# Fitting a minibinder to a hydrophobic helical surface

How does a small protein cover a surface of aliphatic and aromatic side chains while accommodating the charges at its edge? This is the problem posed by a largely helical site on the aerobic repressor of nitrate reductase R from Corynebacterium.

Target sequence: MDKGTYPRPATALYPEMLKLSPKQTEVLATLQKYPRGARAAEIAEDLGMHVNTARGHLDELVAKDAVKVTSSPAAGRGRPSLIFQVRVPDNCAITEEYIALINALVDMLKDSADSSDGLELANRIGIQWAKKLGEARPRWATPADALAELSQRLRDMGFDPHMRDSAEVELHACPFVTASGKRPEPFICAVHEGLLKERTARLSGNAVRLELKRFTPTETCSVKVTAAENETPGGQGAR

Starting minibinder: PSPAEKEDDFIARTFDAADDDDEEEMAEIIDEYIEEVAGDDGEEARKIIITGIIIIILRFHEKFLNQ

A model of the two together, with the target as the first chain:
Amino acid sequence: MDKGTYPRPATALYPEMLKLSPKQTEVLATLQKYPRGARAAEIAEDLGMHVNTARGHLDELVAKDAVKVTSSPAAGRGRPSLIFQVRVPDNCAITEEYIALINALVDMLKDSADSSDGLELANRIGIQWAKKLGEARPRWATPADALAELSQRLRDMGFDPHMRDSAEVELHACPFVTASGKRPEPFICAVHEGLLKERTARLSGNAVRLELKRFTPTETCSVKVTAAENETPGGQGAR
Amino acid sequence: PSPAEKEDDFIARTFDAADDDDEEEMAEIIDEYIEEVAGDDGEEARKIIITGIIIIILRFHEKFLNQ
């Protein structure tokens, strides 16, 4: 056995890397709500299962190093209670750290990030990002078809899209809004705008145009799609 | 190539290196672009380094959200 005492990578503790079952994942997520740990009976009550079943899942999580167990002192005539406490990070907390780091880096660009040249750079970052993500083949010729697939991708990215009509979707969340509700720096929004515009153009073969509308009267962002004029090849039917 | 074309190439290569988790390539791309564009201009070099790191962290954040 090596004598190493160095820290292991935090990714080794992510629930996805521990190959947890759906039930183990549910138990672990429930235990995250208890900063000082919980007894098996508390987990069982929260999840509507028998205490013995909850204890079995907790023991499996301990065996996988996702949970630690300690004993609490007996109170009076009772036995010591086992307290289970998570050892793995909370994914929400990790996401918040990424957001905080990104905002700090943009702040280090200072006035450059807010300049027209800086916002143009941000837009090109988004454009290149879209090119990295996407297949280039055209899929749709209509705004409605493009918006339907775009809405699925926006949901996956954490924007919580709500269809207003066949050409417009409201964005009710943003993965770059801080936990305190602070809106992202304009540089970050410009990145996202470039990403969405380029992805829509590529997926539609330039048949669909996207506009990002910031700050509607309801103070939510929205995305509107329109057909690109004179771009469709089907406009010639003469014999 | 135009300055914008060099910048777009830098951006695209940085995303590719971040996607591949290639630390040596990330550093090389940033160093090459600094040499090409900034020379001895320390403020411009600083902006390039910060921009490269933003791209890398953006890609890591996306990969984390998609796991």
């Amino acid at each position: 056995m090596d004598k190493g005492t160095y820290p292991r990578p935090a990714t080794a503790l992510y629930p996805e890397m521990l190959k947890l079952s759906p039930k183990q994942t549910e138990v672990l997520a429930t235990l995250q709500k208890y900063p000082r740990g919980a007894r098996a009976a508390e987990i069982a009550e929260d999840l509507g299962m028998h205490v013995n079943t909850a204890r079995g899942h907790l023991d499996e999580l301990v065996a996988k190093d996702a949970v630690k167990v300690t004993s609490s002192p007996a109170a009076g005539r009772g036995r010591p209670s086992l307290i289970f406490q998570v050892r793995v990070p909370d994914n929400c907390a990790i996401t918040e750290e990424y957001i905080a780091l990104i905002n700090a880096l943009v702040d280090m660009l200072k006035d450059s990030a807010d300049s027209s040249d800086g916002l143009e750079l941000a837009n090109r970052i988004g454009i290149q990002w879209a090119k990295k993500l996407g297949e280039a083949r055209p899929r749709w010729a209509t705004p409605a078809d493009a918006l339907a697939e775009l809405s699925q991708r926006l949901r996956d990215m954490g924007f919580d899209p709500h269809m207003r009509d066949s050409a417009e979707v409201e964005l009710h969340a943003c993965p770059f809004v801080t936990a305190s509700g602070k809106r992202p720096e304009p540089f970050i929004c410009a990145v996202h705008e470039g990403l969405l515009k380029e992805r829509t153009a590529r997926l539609s073969g330039n048949a669909v145009r996207l506009e990002l509308k910031r700050f509607t009267p309801t103070e939510t962002c929205s995305v509107k799609v329109t057909a690109a004029e004179n771009e469709t090849p089907g406009g010639q039917g003469a014999r | 190539p135009s300055p914008a074309e060099k910048e777009d190439d830098f951006i695209a290569r940085t995303f590719d290196a971040a996607d591949d988790d290639d630390e040596e390539e990330m550093a090389e791309i940033i160093d090459e672009y600094i040499e090409e564009v900034a020379g001895d201009d320390g403020e411009e070099a600083r902006k390039i380094i910060i921009t490269g790191i933003i791209i890398i962290i953006l890609r890591f954040h996306e990969k984390f959200l998609n796991q």

The 67-residue binder meets the target mainly through helices 1 and 3. Each variant is compared with the incumbent, the best design so far, and its substitutions carry forward only if it takes the incumbent's place. All structures and binding outcomes here are computed, and none is measured.

## 1. His61 to Tyr

Is the His61 to Tyr variant predicted to be a poorer binder than the starting design?

Prediction: No, it is a far better one and becomes the incumbent. On helix 3, His61 rests against the target's Tyr98, Ile102 and Phe176. Tyrosine keeps these partners, reaches Thr95 and Ile99, and hydrogen-bonds to the backbone of Pro175. Its larger ring probably fills this mostly nonpolar region more completely.

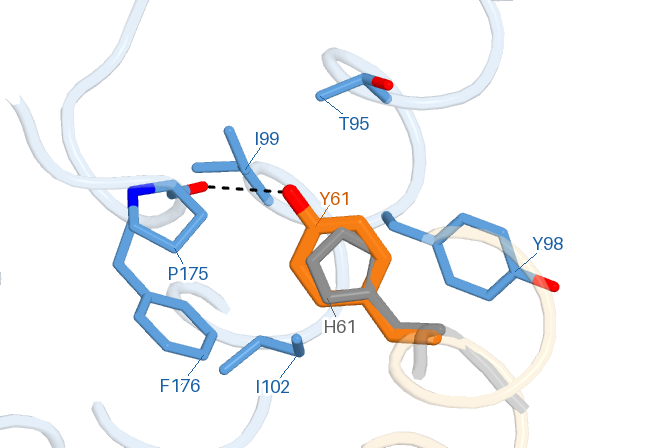
His61 to Tyr, with the old side chain gray, the new one orange, and target residues including Tyr98, Pro175 and Phe176 blue. Only one of the repeated predictions is pictured each time, with dashes for its possible hydrogen bonds; only those that persist from model to model count as bonds in the text.

## 2. Arg59 to Val

Should the Arg59 to Val version be expected to bind better than the incumbent?

Prediction: No, it is a poorer binder. Arg59, on helix 3, only grazes target Leu133, and valine finds no lasting partner. Binder Ile54 loses target Phe187, while Tyr61 loses Ile102 and its hydrogen bond. Valine's low helix propensity may contribute, but the contacts leave the cause uncertain.

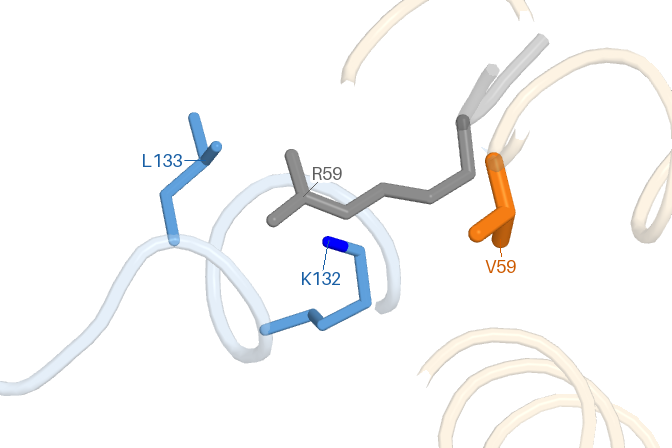
Arg59 to Val beside target Lys132 and Leu133.

## 3. Phe15 to Asp

A colleague expects Phe15 to Asp to weaken binding. Do the calculations agree?

Prediction: Yes, by a wide margin. Phe15 extends from helix 1 onto the target's Ile125, Gln128 and Trp129. With aspartate, the binder cannot be placed reliably. A short, charged group is presumably a poor replacement for a broad nonpolar ring here.

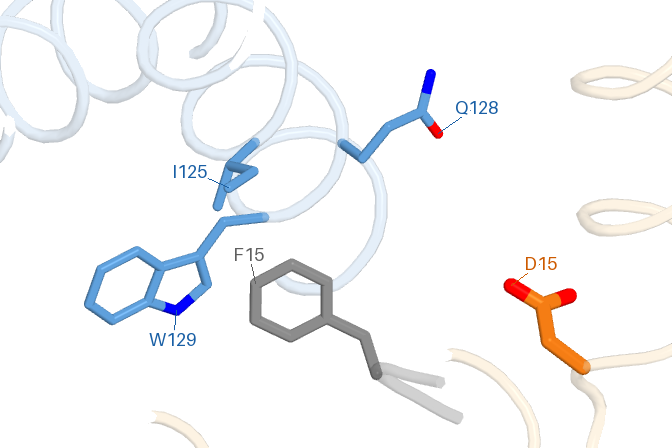
Phe15 to Asp, overlaid on the incumbent's pose, with target Ile125, Gln128 and Trp129.

## 4. Glu7 to Trp and Glu62 to Ile

What is the modelled binding consequence of Glu7 to Trp with Glu62 to Ile?

Prediction: Decline. On helix 1, Trp7 still touches target Leu121 but gives up glutamate's salt bridge to Arg124. On helix 3, Ile62 keeps target Trp129 and loses Leu133, while binder Leu58 also parts from Trp129. The missing charge pair is a plausible cost, though the two substitutions cannot be judged separately.

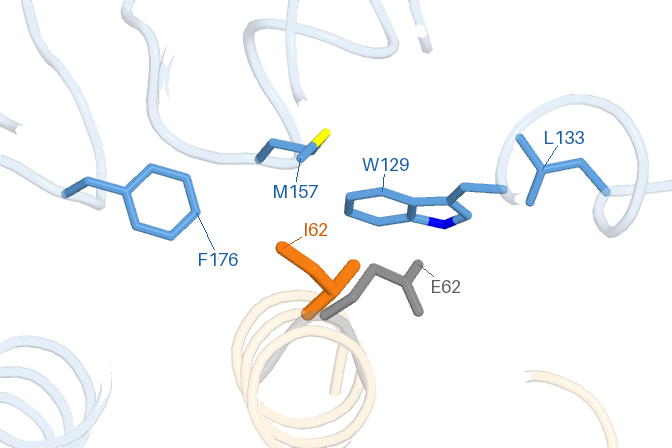
Glu62 to Ile among target Trp129, Leu133, Met157 and Phe176.

## 5. Phe15 to Val

What is the verdict on Phe15 to Val?

Prediction: Strongly detrimental. No dependable bound arrangement emerges. Valine is nonpolar, but it is probably too short to span target Ile125, Gln128 and Trp129 as phenylalanine does. Together with the aspartate result, this suggests that position 15 needs size as well as hydrophobicity.

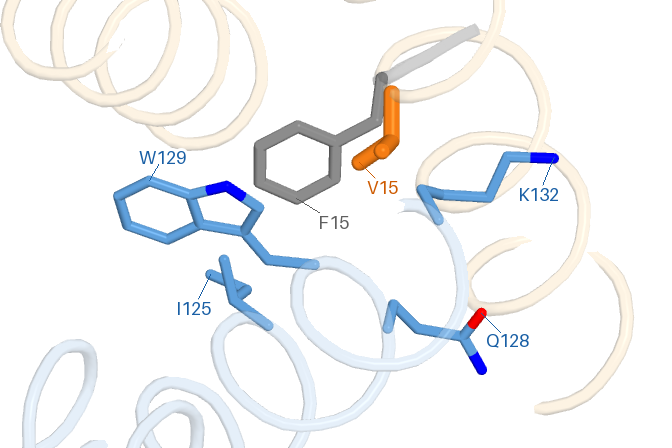
Phe15 to Val with target Ile125, Gln128, Trp129 and Lys132.

## 6. Ile54 to Trp

Is the Ile54 to Trp variant computed to be a poorer binder than the incumbent?

Prediction: Yes, a much poorer one. Ile54, midway along helix 3, nestles among the target's Leu105, Val106, Leu109 and Phe187. The variant gives no trustworthy complex, probably because the bulky indole cannot fit a space that suits isoleucine.

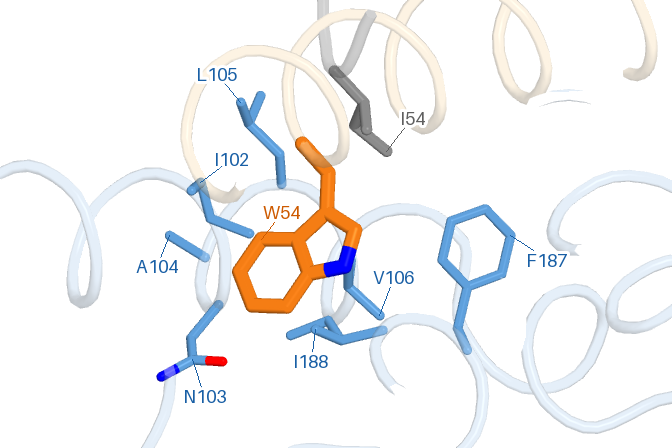
Ile54 to Trp, overlaid on the incumbent's pose, near target Leu105, Val106 and Phe187.

## 7. Leu58 to Met and Phe64 to Trp

Does pairing Leu58 to Met with Phe64 to Trp give a better predicted binder?

Prediction: No, a far poorer one. On the incumbent's helix 3, Leu58 meets target Trp129 and Phe176, and Phe64 meets target Tyr14, Asn91, Ile94 and Tyr98. The variant's placement is too uncertain to read new contacts. Methionine's flexibility, tryptophan's bulk or their combination could be responsible.

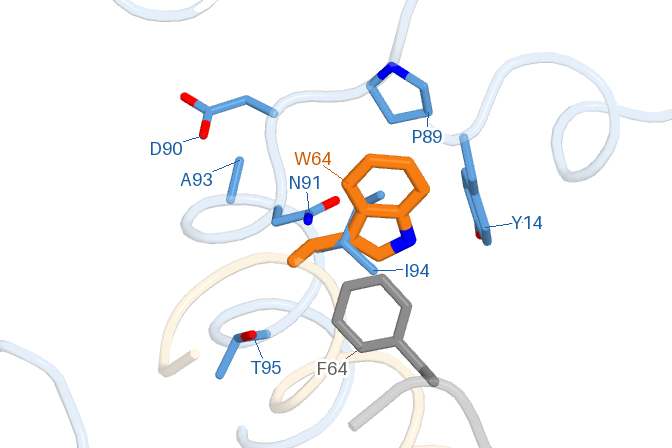
Phe64 to Trp, overlaid on the incumbent's pose, near target Tyr14, Asn91 and Ile94.

## 8. Tyr61 to Val and Glu62 to Leu

Is it true that Tyr61 to Val with Glu62 to Leu lowers predicted affinity?

Prediction: Yes, greatly. Val61 retains only target Tyr98, losing Thr95, Ile99, Ile102, Phe176 and the hydrogen bond to Pro175. Leu62 keeps target Trp129 but not Leu133, and binder Ile54 loses Leu109. Removing the ring at 61 looks like the larger cost, although the pairing prevents a firm attribution.

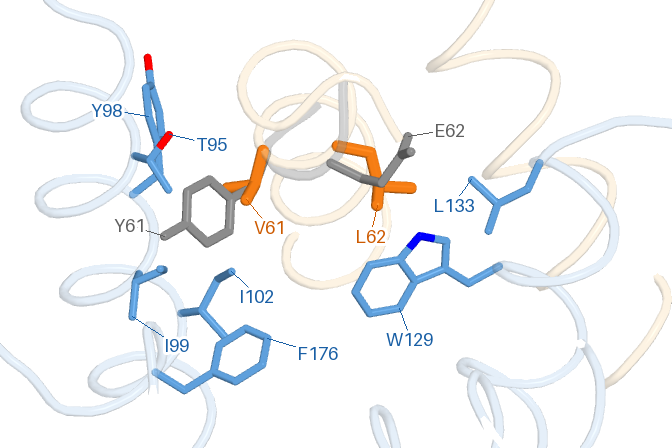
Tyr61 to Val and Glu62 to Leu with target residues including Tyr98, Trp129 and Phe176.

## 9. Ile50 to Thr and Leu58 to Lys

In brief, what do Ile50 to Thr and Leu58 to Lys do to modelled binding?

Prediction: A steep decline. Ile50, on helix 3, ordinarily covers target Leu105, Met108 and Leu109, while Leu58 lies against Trp129 and Phe176. The variant has no convincing bound position. Threonine offers less nonpolar surface and lysine's charge is costly to bury, so either could undermine this hydrophobic face.

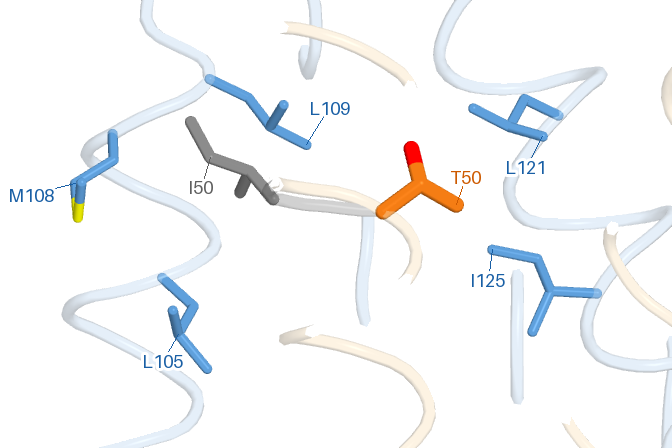
Ile50 to Thr, overlaid on the incumbent's pose, near target Leu105, Met108 and Leu109.

## 10. Ile53 to Arg and Ile57 to Ala

What is the verdict on Ile53 to Arg with Ile57 to Ala?

Prediction: Beneficial, and both substitutions join Tyr61 in the incumbent. Arg53 preserves isoleucine's contact with target Leu105, plausibly through its aliphatic stem. A turn further along helix 3, Ile57 presses on target Tyr98, Leu101 and Ile102, which alanine merely brushes, and binder Leu58 now reaches Ile102. Both new residues favor helices, and alanine may let this one settle closer, but neither can be credited alone.

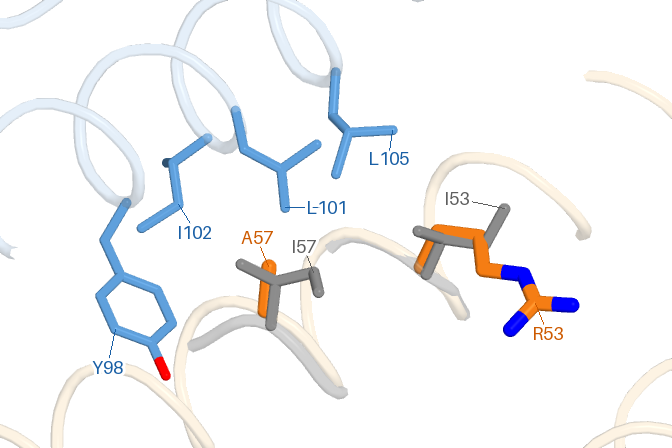
Ile53 to Arg and Ile57 to Ala facing target Tyr98, Leu101, Ile102 and Leu105.

## 11. Phe64 to Trp

Does Phe64 to Trp alone make a poorer predicted binder than the incumbent?

Prediction: No, a roughly equivalent one, so Phe64 stays. Tryptophan trades target Thr95 for Pro89 and keeps the ring's other partners. Elsewhere, binder Ala57 gains packing, Tyr61 loses its hydrogen bond, and Gln67 leaves target Glu16. This tolerance points toward Met58 as the trouble in variant 7, although the background has since changed.

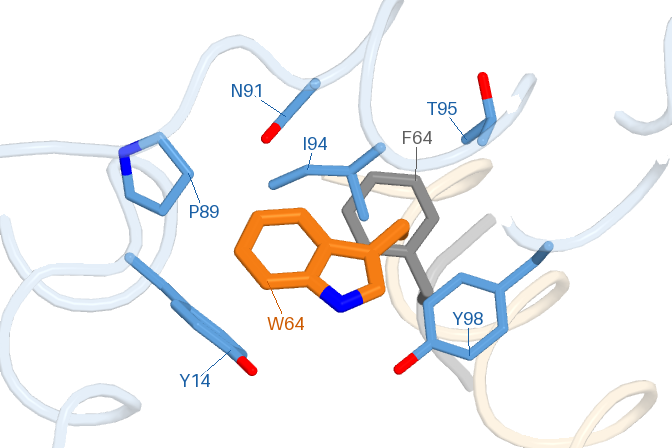
Phe64 to Trp with target residues including Tyr14, Pro89, Ile94 and Tyr98.

## 12. Lys47 to Pro

Would the Lys47 to Pro version be expected to bind better than the incumbent?

Prediction: No, it is the poorer binder. Lys47 leans on target Leu109, which proline scarcely reaches. Further along, binder Leu58 loses target Phe176, and Tyr61 loses Ile102 and its hydrogen bond. Proline lacks a backbone amide hydrogen and may distort this early part of helix 3.

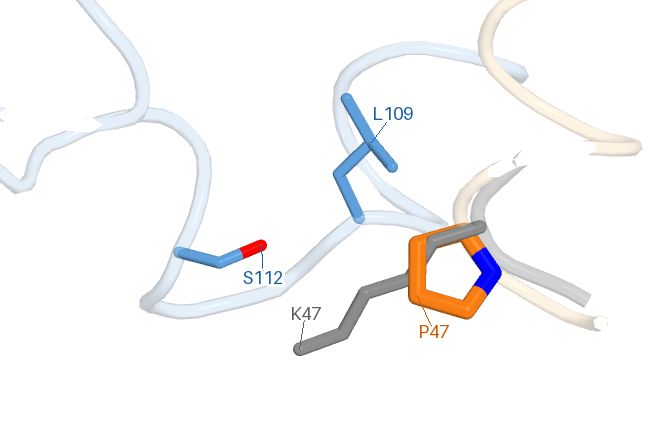
Lys47 to Pro beside target Leu109 and Ser112.

## 13. Arg59 to Trp

A colleague expects Arg59 to Trp to weaken binding. Do the calculations agree?

Prediction: No, it binds more strongly and becomes the incumbent. Arginine has no stable partner here, whereas tryptophan lies against target Trp129, Lys132 and Leu133. The broad indole probably gains by covering previously unused surface. Binder Leu58 loses target Phe176, and Tyr61 loses Ile102 and its bond to Pro175, so those contacts appear dispensable.

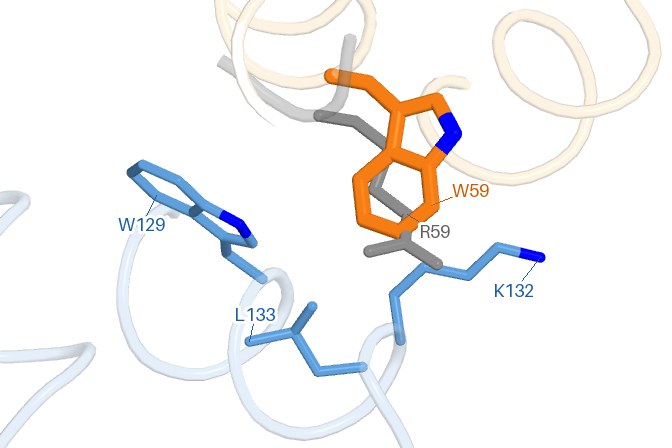
Arg59 to Trp against target Trp129, Lys132 and Leu133.

## 14. Ile50 to Trp and Gln67 to Arg

Which verdict describes the computed binding effect of Ile50 to Trp with Gln67 to Arg?

Prediction: Decline. Trp50 keeps target Leu105 and Met108 but loses Leu109, and binder Arg53 and Ala57 lose their packing. At the binder's tail, Arg67 reaches target Tyr14, where glutamine has no regular contact. The large ring may push helix 3 outward, though its effect is not isolated.

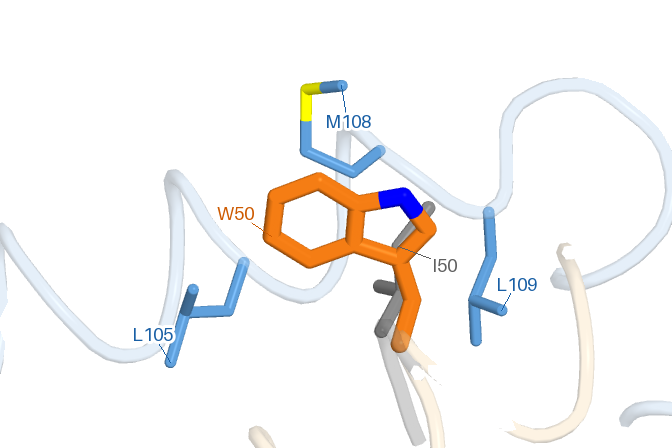
Ile50 to Trp with target Leu105, Met108 and Leu109.

## 15. Trp59 to Tyr

What is the verdict on Trp59 to Tyr?

Prediction: Detrimental. Tyrosine only skims target Trp129 and misses Lys132 and Leu133. Binder Glu62 also loses its hydrogen bond to Trp129, and added contacts from Asp8 and Leu58 do not compensate. The extent of the indole seems to matter more than aromaticity alone.

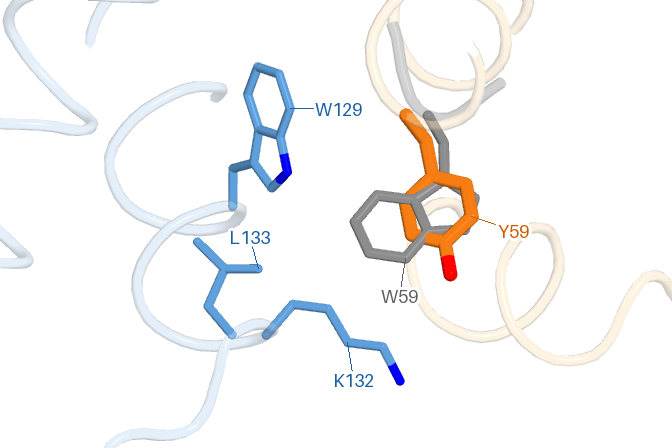
Trp59 to Tyr beside target Trp129, Lys132 and Leu133.

## 16. Phe60 to Leu

Is the Phe60 to Leu variant modelled as a poorer binder than the incumbent?

Prediction: Yes, a poorer binder. Both side chains reach from helix 3 to target Tyr98, and contacts elsewhere show mixed gains and losses, offering no clear explanation. An aromatic ring may simply match Tyr98 better.

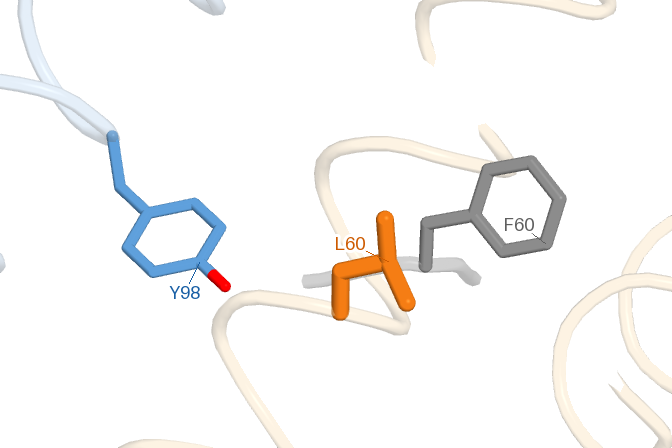
Phe60 to Leu next to target Tyr98.

## 17. Leu58 to Tyr

Is the Leu58 to Tyr version predicted to bind better than the incumbent?

Prediction: No, they are about on par, and Leu58 stays. Tyrosine retains target Ile102 and Trp129 and adds Val191 and His192. The cost of burying its hydroxyl may offset the extra packing.

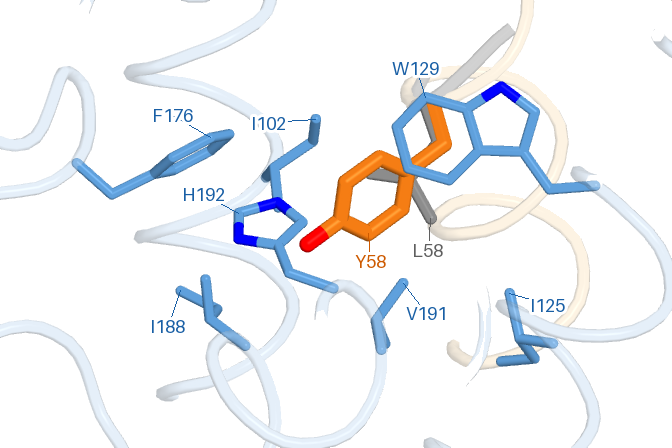
Leu58 to Tyr among target residues including Ile102, Trp129, Val191 and His192.

## What this target wants from a binder

The best design is variant 13, which carries His61 to Tyr, Ile53 to Arg, Ile57 to Ala and Arg59 to Trp. It is predicted to bind far better than the start, with a confidently modelled interface.

Final sequence: PSPAEKEDDFIARTFDAADDDDEEEMAEIIDEYIEEVAGDDGEEARKIIITGRIIIALWFYEKFLNQ

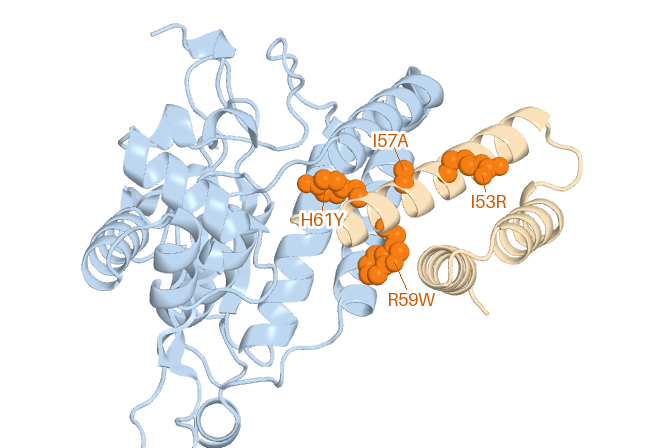
The final complex, with the target pale blue, the binder pale orange, and side chains that differ from the start as orange spheres.

The predictions favor a hydrophobic helix face with carefully sized side chains. Binder Ile50 and Ile54 suit the aliphatic patch around target Leu105 and Leu109. Large rings are favored further out: binder Phe15 and Trp59 against target Trp129, Phe60 against Tyr98, and Tyr61 among Thr95, Ile99 and Phe176. Binder position 58 accepts leucine or tyrosine, position 64 accepts phenylalanine or tryptophan, and Arg53 and Ala57 help as a pair.

Acidic binder residues complement the site's basic edge, with Glu7 and Asp8 pairing with target Arg124, Asp16 and Asp19 with Lys132, and Glu62 with Arg153. No variant tests these salt bridges individually.

The predictions disfavor shrinking the binder's rings at 15, 59 or 60, forcing tryptophan into 54, and placing proline at 47. With less certainty, because the substitutions come in pairs, they also argue against valine at 61, threonine or tryptophan at 50, methionine or lysine at 58, and nonpolar replacements for Glu7 and Glu62.